# Designing an antibody against a Paenibacillus OmpR/PhoB-type domain

The target is an OmpR/PhoB-type domain-containing protein from Paenibacillus: MNEHKIYLRENCFIDFKKSIFMKKDLPCALTQNEIRLLELLTANSGQIVTYTALLAIFYDEIESRNLHVHMSRLRKKIEEVPRKPINLLSVRGIGYILVVQDPEIQRCAK

The starting antibody Fv, numbered sequentially along each chain: VH: DVQLVESGGGLVQPGGSLRLSCTVSGISISSYDMTWVRQAPGKGLEYIGYISTGGSTNYADSVKGRFTISKDTSKNTVYLQMNSLRAEDTAVYYCARQLTQLLELDLWGQGTLVTVSS VL: DIQMTQSPSTLSASVGDRVTITCQSSQNIEDGFTVSWYQQKPGKAPKLLIYWDYILQSGVPSRFSGSGSGTEFTLTISSLQPDDFATYYCAGFRYGTPVTFGQGTKLEIK

A model of the two together, with the target as the first chain:
Amino acid sequence: MNEHKIYLRENCFIDFKKSIFMKKDLPCALTQNEIRLLELLTANSGQIVTYTALLAIFYDEIESRNLHVHMSRLRKKIEEVPRKPINLLSVRGIGYILVVQDPEIQRCAK
Amino acid sequence: DVQLVESGGGLVQPGGSLRLSCTVSGISISSYDMTWVRQAPGKGLEYIGYISTGGSTNYADSVKGRFTISKDTSKNTVYLQMNSLRAEDTAVYYCARQLTQLLELDLWGQGTLVTVSS
Amino acid sequence: DIQMTQSPSTLSASVGDRVTITCQSSQNIEDGFTVSWYQQKPGKAPKLLIYWDYILQSGVPSRFSGSGSGTEFTLTISSLQPDDFATYYCAGFRYGTPVTFGQGTKLEIK
């Protein structure tokens, strides 16, 4: 298994080693903050990650204060339709959840 | 393949007790919330409760205090202990996997029938 | 607690028809509330169709779609097929509360 690649859906994956999101055949560079966010979200895939936990990635930077702006930018890179997401979902009032491809499907797709 | 098999159903008198089992193969129950849902004959679906990956439980008001959900991860099995059974508890009982905290009950067993009758 | 009121109770339709089933929540719950849709055939367990109001479960035909906001949620079948005659249930979920199913809609051949 390639542990540094996480599939969100068919042919679309995060490559943590290269700091890119591969959308089929199109690489998209991920910033350092986007990588930190995705590391936390994938480590907790299928679980809601609270606003507090997500904001902690930005240390004491209140100027990163609009978490939703960072998530909107991330959606533009990873979602097919950013305004109607299927992987990075906002649980209003609580936090965010990243829905990844079922591990069984990922094993079969190799 | 992933399979969920309920067992332990049968005929029981009012006031009695019964323990249902949901034996899971192909996935580890330590990785998923597991849910019980029942369906009375000719009626709709009714949520019973769940057990989280960490062992926390949640129950519908209709069964609180009478039903207990537990699990044994070494046997990959979820249990539903039903006490103080009533006629209205007569139903097919399903276990299901909750894939994420978004309530995707994406895998279901075939169910086991519990009949509460004198 | 939240009640999910599903309509209609029974729907008669022909192959090729567009059908819509509606579920209404008793309260407008914005924090953490989501609706899923299930199909059930006689003697069988329910099958997940839609979650997060509009996300199609893997393997479900694209003629199924979901939408909703506020208190009103819908399941639409764009062109009814013979395999679609079944009973349909919505399920409302708010993080930290019990799941609530609608009472069901039986979809019958006209």
């Amino acid at each position: 298994m390639n542990e540094h690649k996480i599939y969100l859906r068919e042919n679309c994956f995060i490559d943590f080693k290269k700091s890119i999101f591969m959308k089929k055949d199109l690489p998209c560079a991920l910033t350092q903050n986007e990588i930190r966010l995705l590391e936390l979200l994938t480590a907790n895939s299928g679980q809601i990650v609270t606003y507090t936990a997500l904001l902690a990635i930005f240390y004491d930077e209140i100027e990163s204060r609009n978490l939703h702006v960072h998530m909107s930018r991330l959606r533009k890179k990873i979602e097919e339709v950013p305004r109607k997401p299927i992987n990075l979902l906002s649980v209003r009032g609580i936090g965010y959840i990243l829905v990844v491809q079922d591990p069984e499907i990922q094993r079969c797709a190799k | 393949d992933v399979q969920l098999v309920e067992s332990g159903g049968g005929l029981v008198q009012p006031g009695g007790s019964l323990r249902l089992s949901c034996t899971v193969s192909g996935i580890s129950i330590s990785s998923y919330d597991m849910t019980w849902v029942r369906q009375a004959p000719g009626k709709g679906l009714e949520y019973i409760g769940y057990i989280s990956t960490g062992g926390s439980t949640n129950y519908a008001d209709s069964v609180k205090g009478r039903f207990t959900i537990s699990k044994d991860t070494s046997k990959n099995t979820v249990y539903l202990q039903m006490n103080s059974l009533r006629a209205e508890d007569t139903a097919v009982y399903y276990c299901a996997r909750q894939l994420t905290q978004l309530l995707e009950l994406d895998l279901w067993g075939q169910g086991t029938l519990v009949t509460v009758s004198s | 607690d939240i009640q999910m009121t599903q309509s209609p109770s029974t729907l008669s339709a022909s192959v090729g028809d567009r059908v819509t089933i509606t579920c209404q929540s008793s309260q407008n719950i914005e924090d953490g509330f989501t609706v899923s849709w299930y199909q059930q055939k006689p003697g069988k367990a329910p099958k997940l169709l839609i979650y997060w109001d509009y996300i199609l479960q893997s393997g479900v035909p694209s003629r199924f779609s979901g939408s909703g906001s506020g208190t009103e949620f819908t399941l639409t079948i764009s062109s009814l097929q013979p395999d679609d005659f079944a009973t349909y249930y919505c399920a409302g979920f708010r993080y930290g509360t019990p799941v609530t199913f609608g009472q069901g809609t039986k979809l019958e051949i006209k």

All structures and binding effects here are computed, not measured.

## Heavy-chain D33Y and light-chain E30D

Would heavy-chain D33Y with light-chain E30D hurt binding? Yes, it is predicted to hurt badly. The starting design remains the template, the best so far.

No reliable pose emerges. In CDR-L1, E30 forms a salt bridge with target R92, which the shorter aspartate may struggle to reach. D33 has no stable contact, but its replacement could also matter.

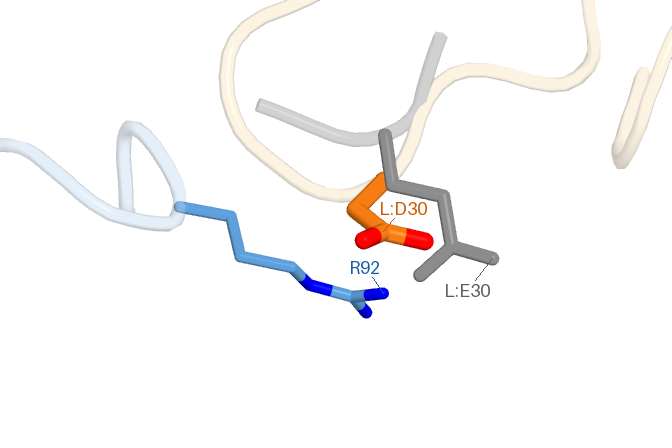
Light-chain E30D near target R92, overlaid on the earlier pose, with the old side chain gray, the new orange and target residues blue. Here and below, any dashes link polar atoms that lie close in one sampled model; the text goes by what most predictions agree on, which may be fewer bonds.

## Light-chain D31N, Y51R and Y54L

What is the verdict on light-chain D31N, Y51R and Y54L? Strongly detrimental, by prediction.

The model cannot place this variant confidently. The substitutions remove a negative charge beside target R92, put a positive one near hydrophobic V99, and take away the tyrosine gripping K84 and P85. Any could be responsible.

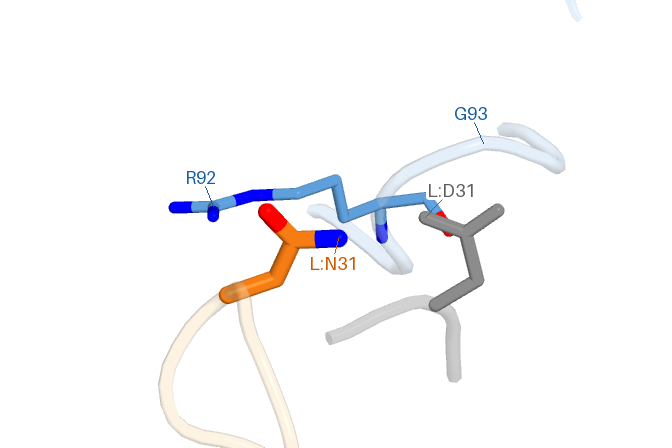
Light-chain D31N, overlaid on the earlier pose, with target R92 and G93.

## Heavy-chain G26R and light-chain Y51W

Do heavy-chain G26R and light-chain Y51W improve the fit? Yes, predicted binding improves, and this becomes the template.

In CDR-H1, arginine turns a glancing contact with target E104 into a salt bridge, despite nearby R107. At framework position 51, tyrosine only grazes target V99, whereas the broader tryptophan covers both L89 and V99. Either gain could offset light-chain Y95 losing target I94.

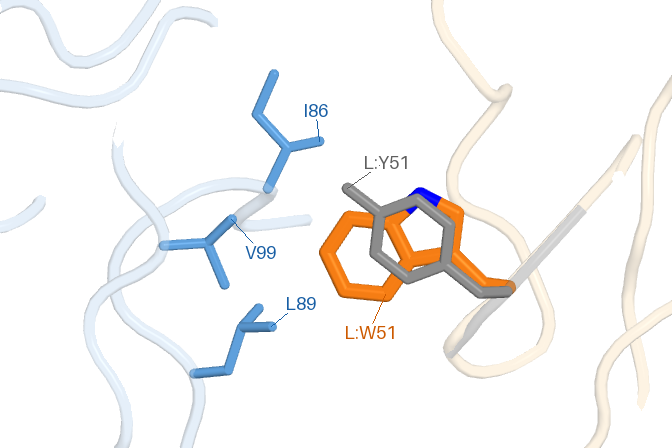
Light-chain Y51W with target I86, L89 and V99.

## Heavy-chain T100Y and light-chain D31Y

Would heavy-chain T100Y with light-chain D31Y weaken binding? Yes, it is expected to, so both are dropped.

In CDR-H3, Y100 keeps threonine's contact with target G46, adds I97 and V99, and hydrogen-bonds to the V100 backbone. Y31 leans more fully on target R92. These gains don't explain the decline, though losing aspartate's charge near R92 might.

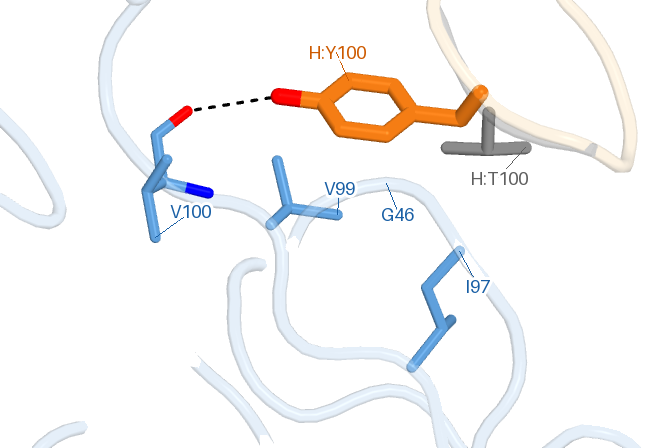
Heavy-chain T100Y with target G46, I97, V99 and V100.

## Heavy-chain R26G and D33Y

How do heavy-chain R26G and D33Y fare? They are predicted to be detrimental, and the template stands.

Returning to glycine forfeits the salt bridge to target E104, while position 33 finds no lasting contact with either side chain. The bridge is a plausible cause, but D33Y also accompanied the first round's decline.

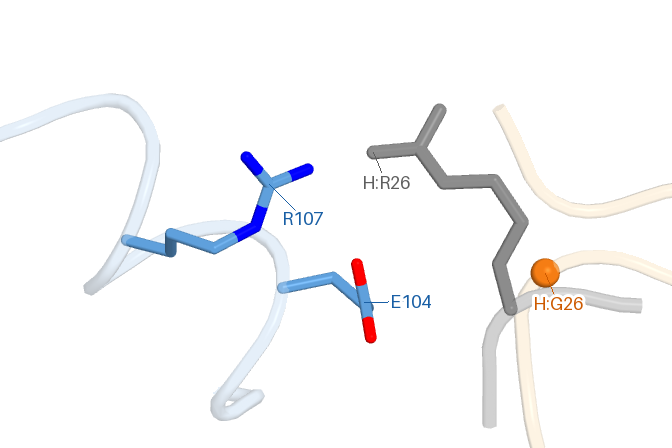
Heavy-chain R26G with target E104 and R107.

## Light-chain G32Y, W52L and I55V

Do light-chain G32Y, W52L and I55V make the surfaces more complementary? No, modelled binding worsens sharply.

The pose becomes uncertain. In the template's CDR-L2, W52 covers target L89 and V91, and I55 covers I86 and L89. Smaller side chains may leave this hydrophobic patch underfilled, while tyrosine at 32 may crowd target V91 and R92.

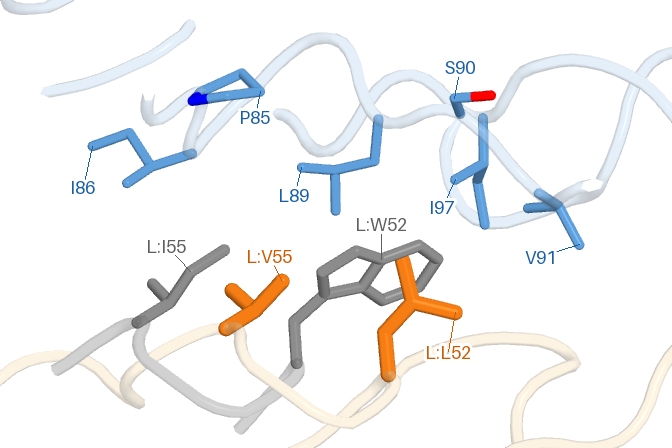
Light-chain W52L and I55V with target I86, L89 and V91.

## Heavy-chain D33N and L99Q, light-chain Y54G

Would heavy-chain D33N and L99Q with light-chain Y54G hurt? Yes, the predicted loss is large.

Neither heavy-chain position holds the target before or after. Glycine at 54, however, gives up both the packing against target K84 and the hydrogen bond to the P85 backbone, making it the likeliest cause.

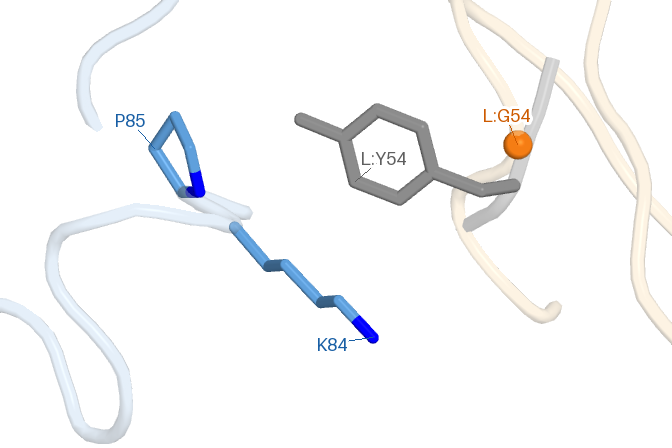
Light-chain Y54G with target K84 and P85.

## Heavy-chain Q101V and light-chain Y95I

And the verdict on heavy-chain Q101V with light-chain Y95I? Detrimental in the model, so neither is kept.

Valine preserves the backbone hydrogen bond with target G46 and rests against I48. But it loses glutamine's contact with Q47 and, having no polar side chain, the hydrogen bond to the I48 backbone. In CDR-L3, isoleucine touches target I48 as tyrosine does.

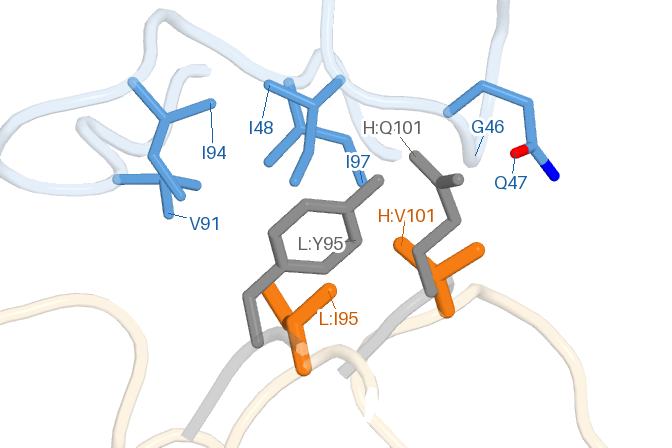
Heavy-chain Q101V and light-chain Y95I with target G46, Q47 and I48.

## Heavy-chain L99F and light-chain W52Y

Do heavy-chain L99F and light-chain W52Y improve the interface? Yes, computed binding improves, and both join the template.

Phenylalanine reaches target D102, where leucine has no stable contact. Y52 gives up target V91 but keeps L89 and hydrogen-bonds to the S90 backbone, a pairing suited to an exposed strand. Heavy-chain T100 also gains target V99, and light-chain G32 bonds to the R92 backbone. The credit cannot be divided.

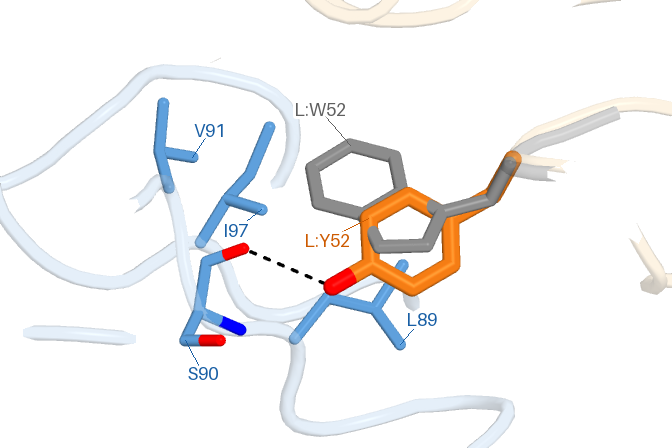
Light-chain W52Y with target L89, S90 and V91.

## Heavy-chain L103S and E104Q, light-chain G32N

Would heavy-chain L103S and E104Q with light-chain G32N hurt? No, they are predicted to help, and all enter the template.

N32 trades glycine's backbone bond with target R92 for packing against I94. Light-chain D31 gains a salt bridge to R92, and Y95 regains I94. Neither heavy-chain position engages the target, so any contribution from them is probably indirect.

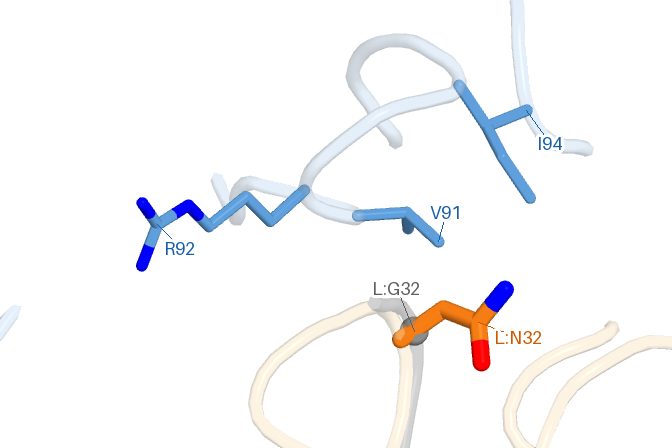
Light-chain G32N with target V91, R92 and I94.

## Heavy-chain L102W, light-chain D31Y and N32M

What about heavy-chain L102W with light-chain D31Y and N32M? The prediction is strongly detrimental.

W102 adds target V91 to leucine's contact with I97, and M32 keeps I94. But Y31 cannot form aspartate's salt bridge with target R92. Heavy-chain I27 and Q101 also lose packing against target E104 and I48, respectively, perhaps because the added bulk shifts the antibody.

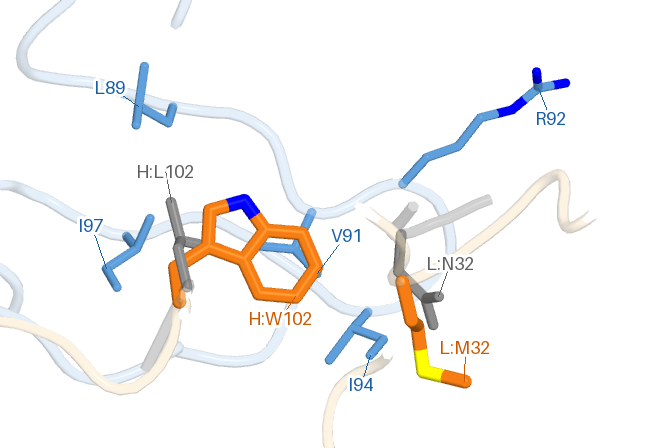
Heavy-chain L102W and light-chain N32M with target V91, I94 and I97.

## Light-chain N32G, W51Y and Y95I

Do light-chain N32G, W51Y and Y95I improve complementarity? No, predicted binding worsens, and the template holds.

G32 recovers its backbone bond with target R92 but releases I94, and light-chain D31 loses its salt bridge. Y51 merely brushes target I86 and V99, giving up tryptophan's hold on L89. I95 retains target I48 and I94, so the visible losses point to the two reversions.

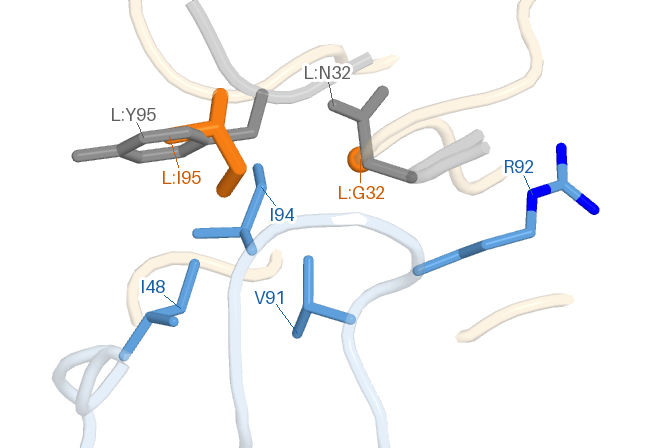
Light-chain N32G and Y95I with target I48, R92 and I94.

## Heavy-chain I27H and light-chain Y52Q

Would heavy-chain I27H with light-chain Y52Q hurt? No, little effect is predicted, and the template is unchanged.

H27 lets go of target E104, and Q52 keeps L89 without the S90 hydrogen bond. New contacts may compensate: heavy-chain L102 reaches target L89, while light-chain N32 leaves I94 for V91 and the R92 backbone.

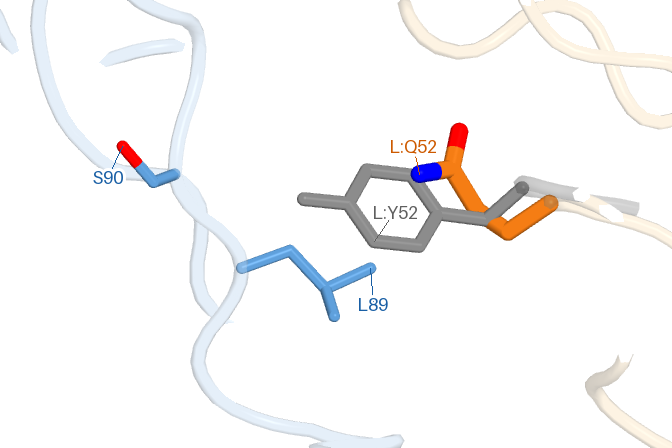
Light-chain Y52Q with target L89 and S90.

## Heavy-chain L102F and light-chain I55W

What is the verdict on heavy-chain L102F with light-chain I55W? Severely detrimental, the model suggests.

No trustworthy pose is found. L102 sits against target I97, and I55 against I86 and L89. Both replacements are hydrophobic too, so the difficulty may be fitting rigid rings into spaces suited to smaller, branched side chains.

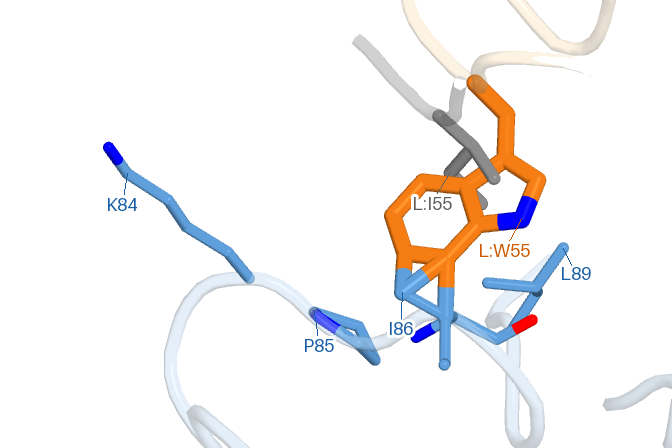
Light-chain I55W with target I86 and L89.

## Heavy-chain F99Y, light-chain Y54D and Y95R

Do heavy-chain F99Y and light-chain Y54D and Y95R improve the fit? No, predicted binding falls steeply.

The complex has no dependable pose. F99Y adds a hydroxyl near target D102, Y54D removes the ring beside K84, and Y95R brings charge to hydrophobic I48 and I94. The latter two look more disruptive, though neither is tested alone.

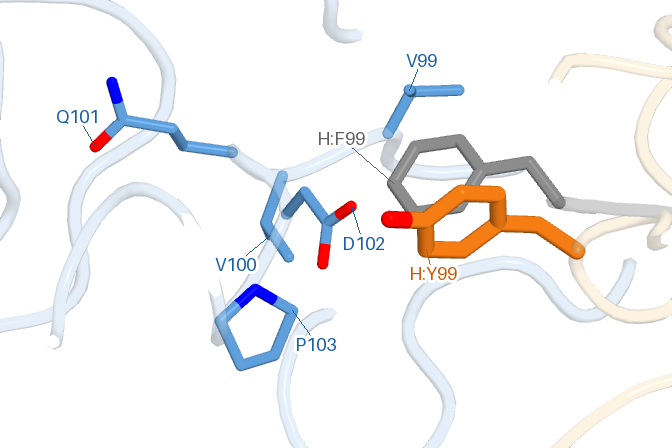
Heavy-chain F99Y, overlaid on the earlier pose, with target V100, D102 and P103.

## Heavy-chain R26Y, Q101Y and L102P

Would heavy-chain R26Y, Q101Y and L102P hurt? Yes, they are predicted to hurt greatly.

R26 only skims target E104 by now, and tyrosine finds no partner. Y101 abandons target G46, Q47 and I48 for V91, while P102 moves from I97 to L89. Heavy-chain F99 and T100 also lose their contacts, suggesting a displaced CDR-H3 that new light-chain N32 contacts with target V91 and R92 cannot offset.

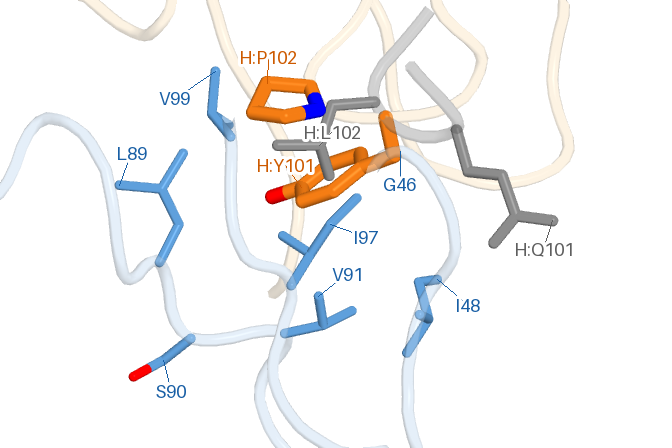
Heavy-chain Q101Y and L102P with target G46, I48, L89, V91 and I97.

## What the predictions favor

The best design carries heavy-chain G26R, L99F, L103S and E104Q, and light-chain G32N, Y51W and W52Y. Its interface is confidently modelled, and it is predicted to bind far better than the start.

Its sequence is: VH: DVQLVESGGGLVQPGGSLRLSCTVSRISISSYDMTWVRQAPGKGLEYIGYISTGGSTNYADSVKGRFTISKDTSKNTVYLQMNSLRAEDTAVYYCARQFTQLSQLDLWGQGTLVTVSS VL: DIQMTQSPSTLSASVGDRVTITCQSSQNIEDNFTVSWYQQKPGKAPKLLIWYDYILQSGVPSRFSGSGSGTEFTLTISSLQPDDFATYYCAGFRYGTPVTFGQGTKLEIK

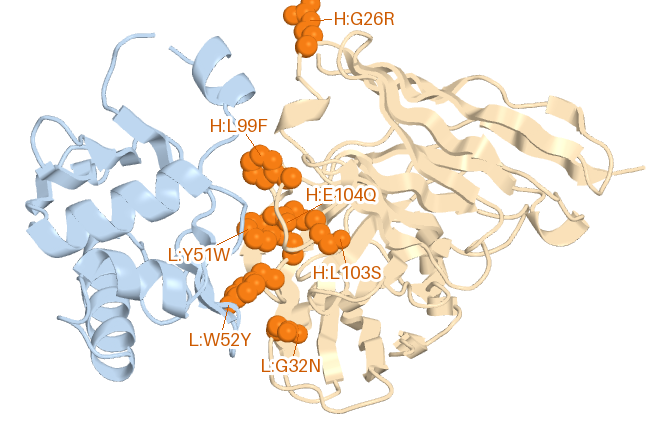
The final complex, with the target pale blue, the binder pale orange and side chains that differ from the start as orange spheres.

Because substitutions come in groups, each preference is an inference. The predictions favor covering the target's hydrophobic I86, L89, I97 and V99 with a broad ring at light-chain 51 and branched aliphatic side chains at light-chain 55 and heavy-chain 102. Light-chain N32 and Y95 cover target I94.

They also favor polar side chains that reach the target's backbone: heavy-chain Q101 at I48, light-chain Y54 at P85 and, less strictly, light-chain Y52 at S90. Target R92 suits an acidic partner such as light-chain D31, while target D102 pairs with heavy-chain R97 and packs against F99.

The predictions disfavor replacing light-chain Y54 or heavy-chain Q101, removing negative charge near target R92, and putting arginine on the hydrophobic surface. They also disfavor large rings at light-chain 55 and heavy-chain 102, even where these add a contact.